# A nanobody against a DUF2203 family protein

The target is a DUF2203 family protein from a Chloroflexota bacterium: MPSDLASRIERFAEMAEDLEAYLDERAELVELFIRRELIEDALRAGAELAAADRARLDAADAKLLRRRRRLLRRFPELFEDRPADVPRVYWWWYLDEGPRVREEPVAGAKER

The starting binder is a 112-residue nanobody: EVQLVESGGGLVQAGGSLRLSCVASGIITDDNYMAWYRQPPGNERDWVATIFKRRTYYADSVKGRFTVSRDNAKNTLYLQMNSLEPEDTATYYCWDLSRRIWGQGTLVTVSS

Here is the predicted structure of the unmutated complex.
Amino acid sequence: MPSDLASRIERFAEMAEDLEAYLDERAELVELFIRRELIEDALRAGAELAAADRARLDAADAKLLRRRRRLLRRFPELFEDRPADVPRVYWWWYLDEGPRVREEPVAGAKER
Amino acid sequence: EVQLVESGGGLVQAGGSLRLSCVASGIITDDNYMAWYRQPPGNERDWVATIFKRRTYYADSVKGRFTVSRDNAKNTLYLQMNSLEPEDTATYYCWDLSRRIWGQGTLVTVSS
């Protein structure tokens, strides 16, 4: 299980590192975002993460935030037509709400 | 080992409809990322539609005409294709990201 999560993070980070290559088609961004959901679900279920893997995940997350405007411009429909039931904990789906979407969403204020 | 088997392809006139099925030999759940891809003759495999949990995503070329759905009790993924056009002619493949497996494909030919 721990090695499986590390493998998922490595793959996610590789895709995020070459984000421009993955911005050619909507399917690739959708896949990237869903891979991140699966990582988040494992972490929230109690999976532990070695420091190196956490650093890798944090760097990939930071890359998404740095590229948010480009993602919004390239695939605006993913954010405009976002299904209503996507949890706010999956902040990468909410990049349209601003550059601090990961930092600002607090229970109550953004749950709507 | 789990296998995916597509069926429902065939010859159809432009404007017609077809429903493709993809039966998995193992259990599928809402946590499986499953998708339809297609490969037109002499071309690369192109993304068509994705389903994950209750969320669906579509390529621009099929949005509004195609519907992906899933019946987990039957281990089956569906693609309802309406208003078919000659450019929809392709071999259609089922993809399960969680298992990293492809189906064998089913040929759809749309005549004018």

The site is mostly helical, with charged residues around a hydrophobic patch. In the binder's CDR2, F52 and Y57 cover target V30, I34, L38 and W93, while K53 and R55 pair with the acidic area at target E37 and D41. Binder Y33 in CDR1, L97 in CDR3, and framework residues W47 and D60 also make contact.

All structures and binding effects here are predicted by computer, not measured. Numbering is sequential along each chain, with no antibody scheme. Mutations are always in the binder, and each variant is compared with the baseline, the best design so far.

## 1. Y33V + Y57M + L97Y

Y33V + Y57M + L97Y is predicted to bind far worse. In the baseline, binder Y33 rests against target E31 and I34, Y57 against target V30 and W93, and L97 against target R35. The variant has no reliable pose, so its contacts are unknown and no single mutation can be blamed.

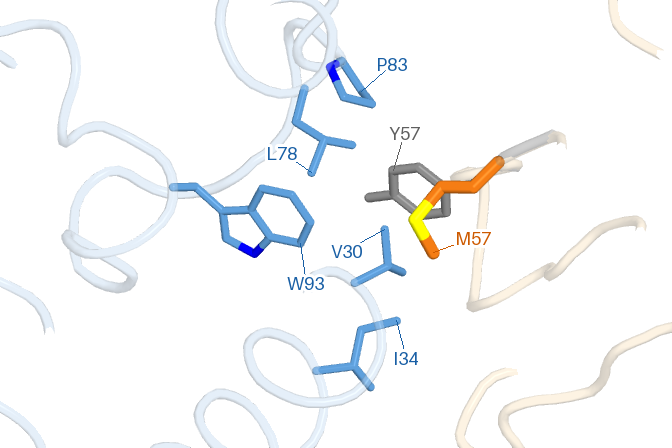
Y57M overlaid on the earlier pose near target V30 and W93, with the old side chain gray, the new one orange and target residues blue. Throughout, dashed lines are the polar contacts of just the one model drawn; the text goes by what most predictions agree on, which may be fewer bonds.

## 2. Y33I + F52T + Y57F

With Y33I + F52T + Y57F, predicted binding is much worse. Binder F52 normally lies across target I34, E37 and L38, a surface that a small, polar threonine would struggle to cover. Y33 loses its ring too, and with no dependable pose the cause stays open.

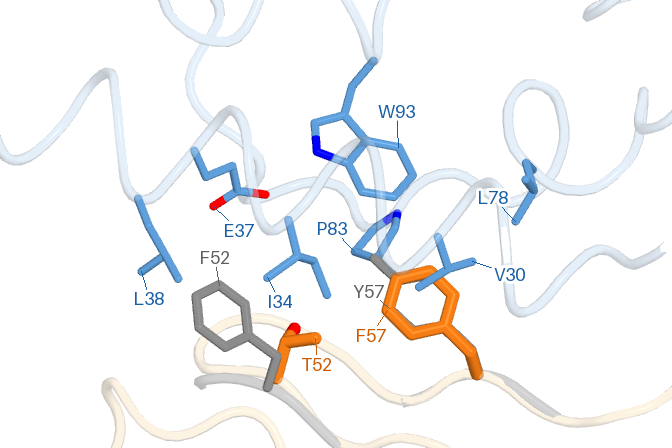
Y57F and F52T overlaid on the earlier pose, with target V30, I34, L38 and W93.

## 3. R54D + S98E

R54D + S98E is predicted to bind better and becomes the baseline. Neither original residue holds a steady contact. Binder E98 in CDR3 now forms a salt bridge with target R8 and leans on target L38, while binder D54 in CDR2 sits near the like charge of target D85. The salt bridge is the likelier benefit, though neither mutation is tested alone.

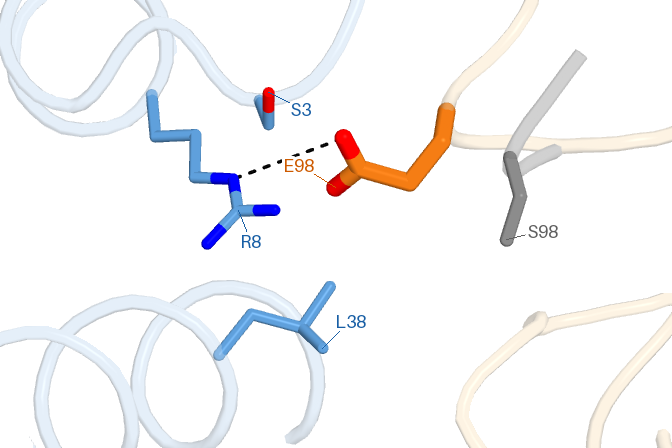
S98E with target S3, R8 and L38.

## 4. D31G + R55A + W95L

D31G + R55A + W95L makes predicted binding far worse. The nanobody adopts a different pose. Alanine gives up binder R55's salt bridge to target E37 and its packing on target P83 and V86, plausibly the main cost. Binder G31 loses a faint touch on target L38, and binder L95 gains contact with target I34.

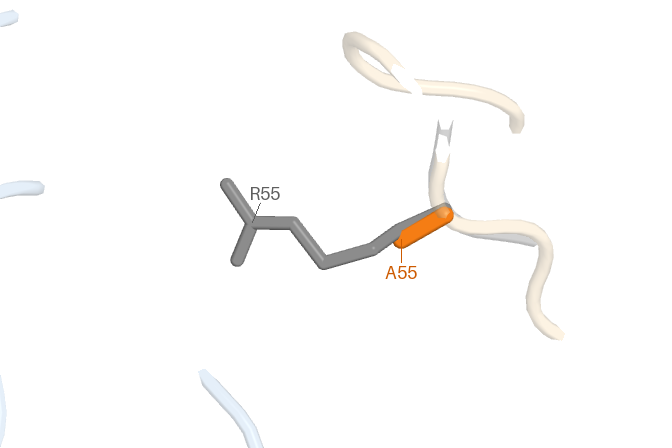
R55A with the old binder overlaid on the new pose, and no target residue near enough to draw.

## 5. F52T + D54N + Y57F

The prediction for F52T + D54N + Y57F is much worse binding, and no trustworthy pose emerges. Asparagine removes the binder charge near target D85, which should be harmless. Suspicion falls instead on F52T and Y57F, both shared with variant 2.

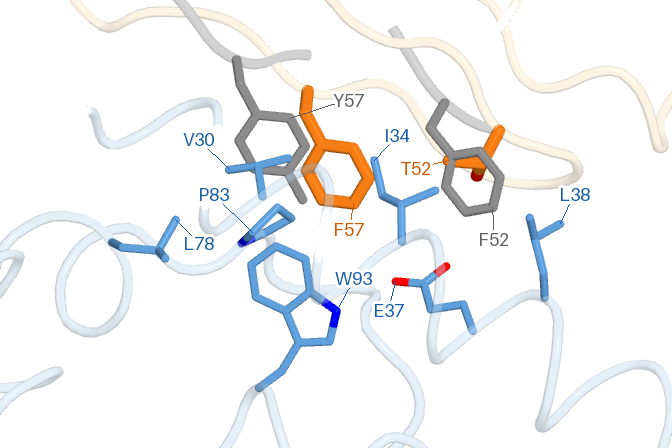
Y57F and F52T with target V30, I34, L38 and W93.

## 6. Y57F

Y57F alone is predicted to bind better and is carried forward. Both rings contact the same target residues: V30, L78 and W93. Only the hydroxyl is gone, and this hydrophobic patch probably prefers a ring with no polar group to bury. That points to F52T as the likely problem in variants 2 and 5.

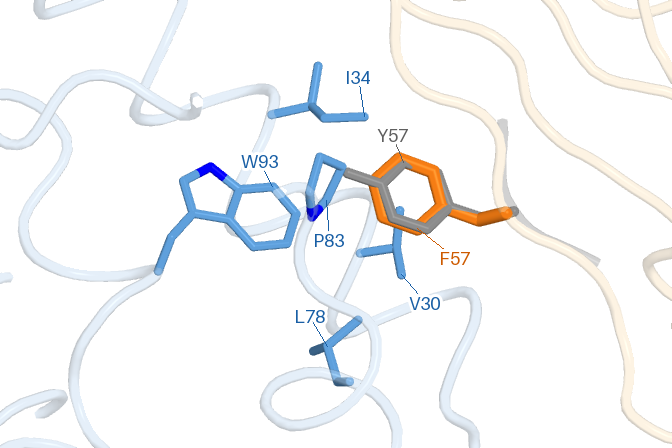
Y57F with target V30, L78 and W93.

## 7. F52T + F57Y

F52T + F57Y is predicted to bind far worse. Binder T52 only grazes target E37, and the pose shifts. Binder Y57 moves onto target I34, P83 and V86 and hydrogen-bonds to target E37, while binder K53 loses its salt bridges. New contacts from binder Y33 and Y37 do not compensate. This sequence is variant 3 with only F52T added, which argues that position 52 needs a large hydrophobic side chain.

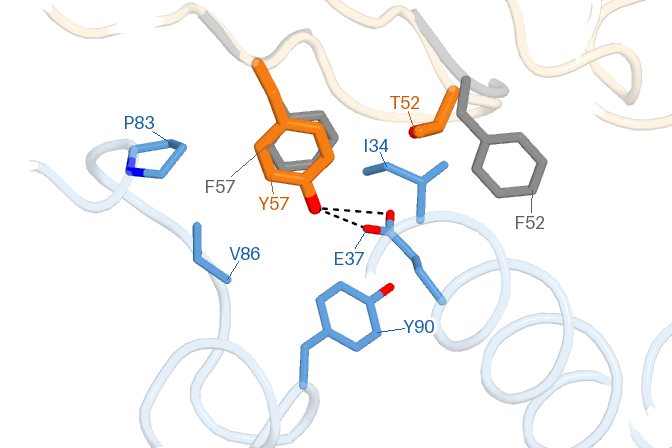
F57Y and F52T with target I34, E37, P83 and V86, the old binder overlaid on the new pose.

## 8. R55T

On its own, R55T makes predicted binding far worse and leaves no credible pose. Binder R55 does double duty: its charged tip pairs with target E37, and its long side chain lies against target P83 and V86. Threonine is neutral and probably too short for either job.

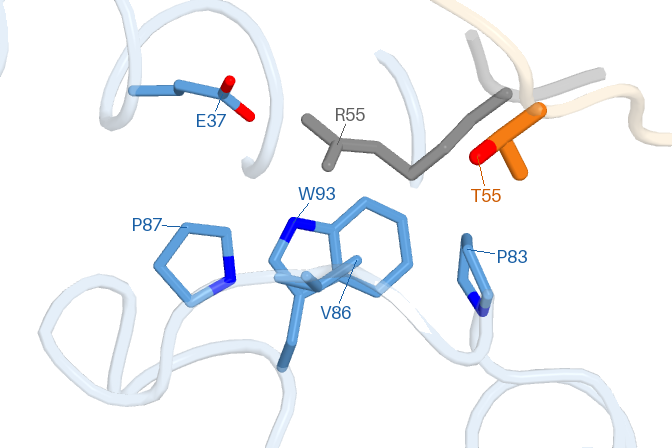
R55T with target E37, P83 and V86.

## 9. R55Y + F57L

Much worse binding is predicted for R55Y + F57L. Binder Y55 keeps contact with target P83 and V86 and reaches target W93, but offers target E37 a hydrogen bond in place of a salt bridge. Binder L57 retains target V30 and loses target L78 and W93. Either the missing charge or the missing ring at 57 could be responsible.

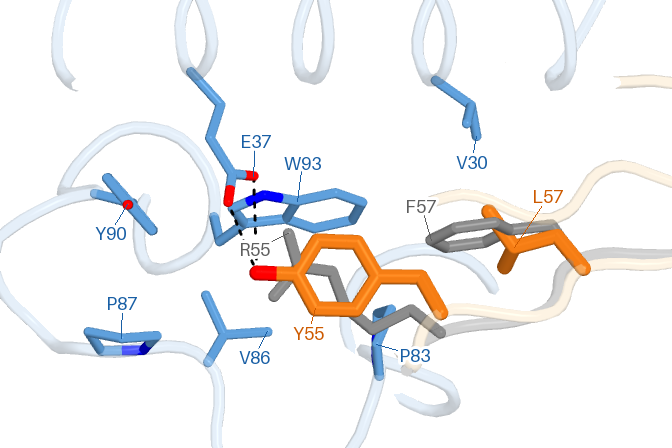
R55Y and F57L with target V30, E37, P83, V86 and W93.

## 10. T50Y + F57L

T50Y + F57L is predicted to bind worse. In CDR2, binder T50 only brushes target I34, whereas Y50 settles on target V30. Binder Y37 also gains a hydrogen bond to target E31. However, binder L57 now just skims target V30 and D81, and the new contacts apparently cannot replace F57's coverage.

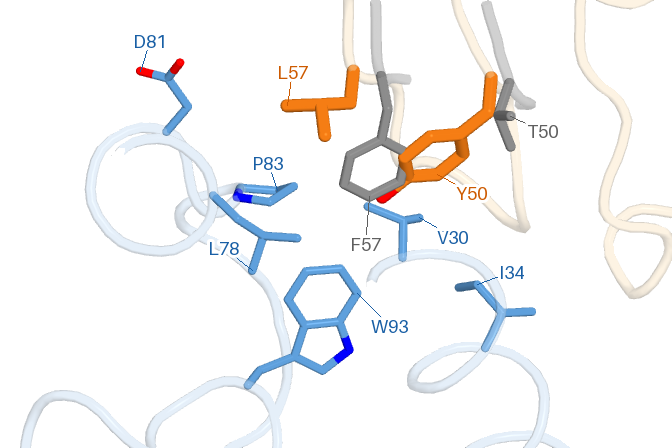
F57L and T50Y with target V30, I34, L78 and W93.

## 11. T29I + D31L + Y33A

Predicted binding is better with T29I + D31L + Y33A, which becomes the baseline. None of these CDR1 residues gains a contact: I29 and L31 have no steady partner, and A33 leaves target E31 and scarcely meets target I34. Instead, binder L97 gains packing on target I34 and a backbone hydrogen bond to target R35, although binder R100 nears the like charge of target R11. Removing the tyrosine may make room for CDR3, but the credit belongs to the set.

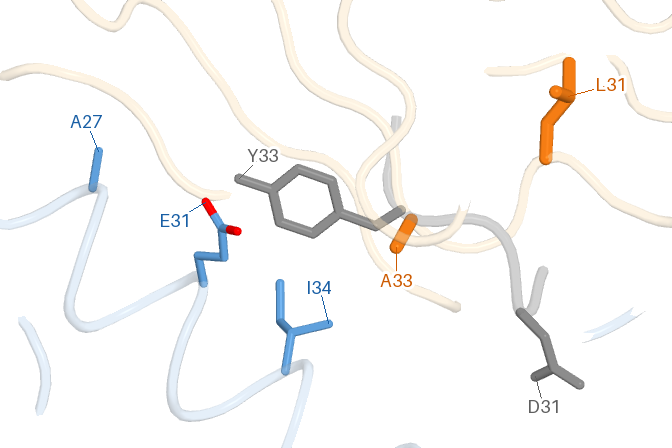
Y33A and D31L with target A27, E31 and I34.

## 12. F52M

F52M is predicted to bind worse. Binder M52 still touches target I34, E37 and L38, so the contacts alone do not explain the drop. A flat, rigid ring may fit this surface more snugly than a flexible chain.

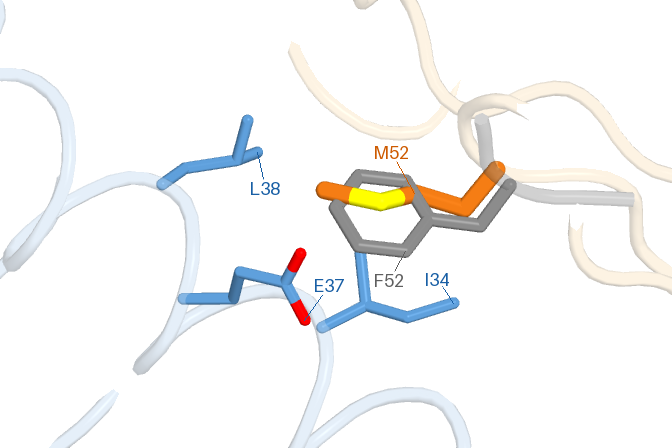
F52M with target I34, E37 and L38.

## 13. T50I + R55K + F57D

For T50I + R55K + F57D, predicted binding is far worse, with no well-defined pose. Binder T50 lies on target V30 in this baseline. Lysine keeps the charge at 55 with less reach, and aspartate brings a charge to the hydrophobic patch that binder F57 covers. F57D looks the harshest change, but lysine is not cleared.

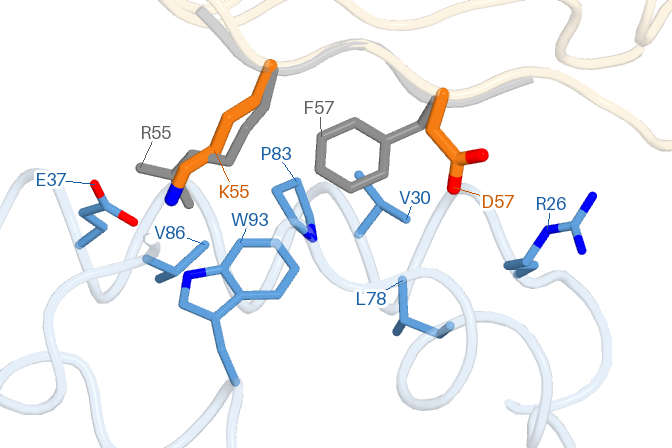
F57D and R55K overlaid on the earlier pose, with target R26, V30, E37 and W93.

## 14. F52W + F57D

F52W + F57D is predicted to bind worse. Binder D57 leaves the hydrophobic patch for a salt bridge with target R26, which binder D60 loses, and binder K63 no longer pairs with target D81. Binder W52 gives up target L38 but spreads onto target V30, P83 and W93 and hydrogen-bonds to target E37. The larger ring may partly fill the space F57 vacates.

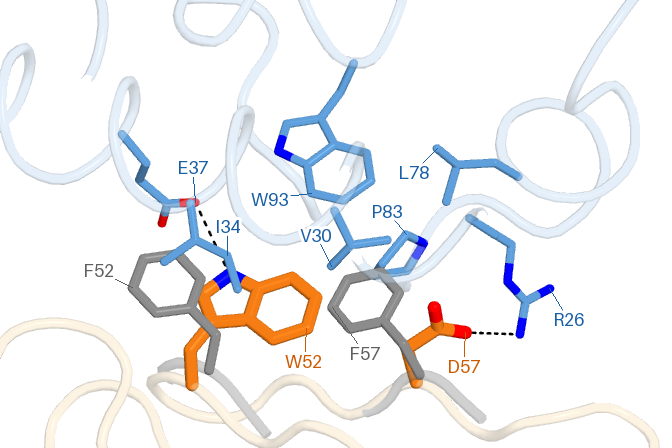
F52W and F57D with target R26, V30, I34, E37 and W93.

## 15. T50I + Y58W

T50I + Y58W is predicted to bind about the same, so the baseline stays. Binder I50 adds target A27 to its contact with target V30, while binder D46 comes near the like charge of target E25. Binder W58 keeps the hydrogen bond to target R26. That bond uses the backbone, which may explain why the swap is tolerated.

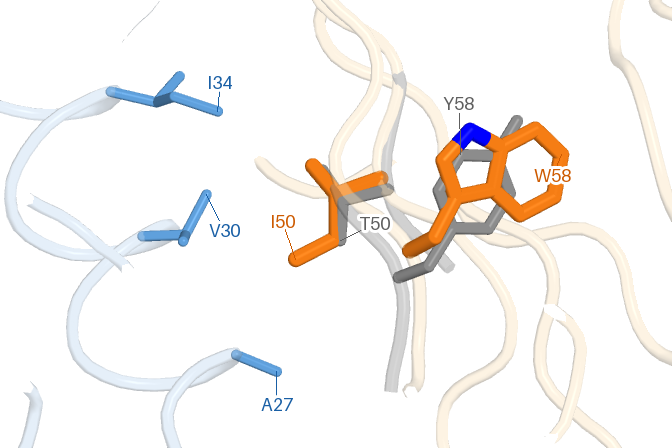
T50I and Y58W with target A27, V30 and I34.

## 16. I29P + T50S + F57T

I29P + T50S + F57T leads to much worse predicted binding. Binder position 29 has no steady contact before or after. Binder S50 loses target V30, and T57 only grazes it, abandoning target L78 and W93. Both side chains seem too small to cover the patch.

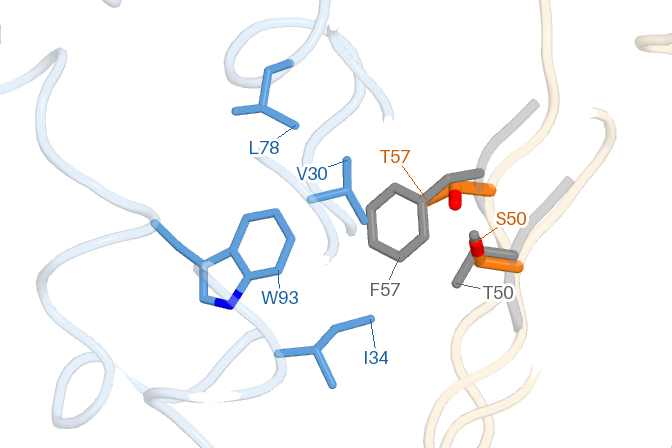
F57T and T50S with target V30, I34, L78 and W93.

## 17. F52I + R55F + F57Y

F52I + R55F + F57Y is predicted to bind far worse, and no convincing pose is found. It removes the ring over target I34 and L38, takes away the charge facing target E37, and restores the hydroxyl at binder position 57. Earlier variants suggest each could contribute.

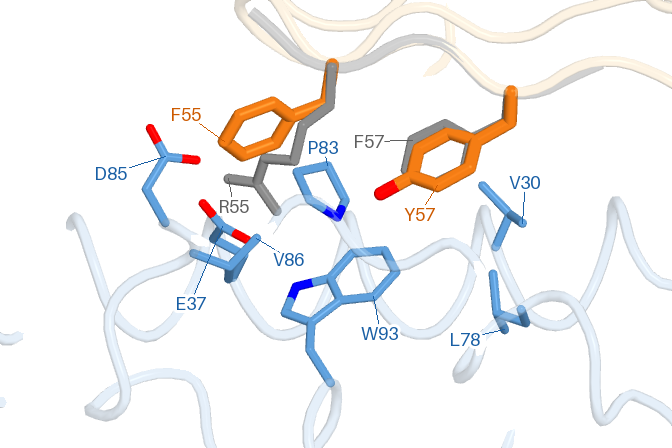
F57Y and R55F overlaid on the earlier pose, with target V30, E37, P83, V86 and W93.

## What this target wants

The best design is variant 11, which carries T29I + D31L + Y33A + R54D + Y57F + S98E. It has a confidently modelled interface and is predicted to bind far better than the start.

Its sequence is: EVQLVESGGGLVQAGGSLRLSCVASGIIIDLNAMAWYRQPPGNERDWVATIFKDRTFYADSVKGRFTVSRDNAKNTLYLQMNSLEPEDTATYYCWDLERRIWGQGTLVTVSS

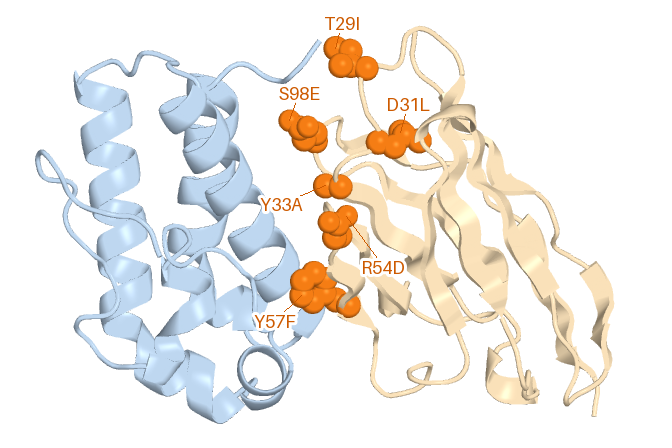
The whole final complex, with the target pale blue, the binder pale orange and side chains that differ from the start as orange spheres.

The predictions favor a CDR2 built on phenylalanine at 52, over target I34 and L38, and phenylalanine at 57, over target V30, L78 and W93. They also favor arginine at binder position 55, pairing with target E37 and resting on target P83 and V86. Binder K53 and D60 supply salt bridges too, but are never mutated.

In CDR3, the predictions favor glutamate at 98 facing target R8, and L97 against target I34 and R35, alongside a small residue at CDR1 position 33. This evidence comes only from grouped mutations. Binder positions 50 and 58 tolerate isoleucine and tryptophan together.

The changes to avoid, by these predictions, are shrinking binder residue 52 or making it flexible, removing the charge at 55, and putting a smaller, polar or charged side chain at 57.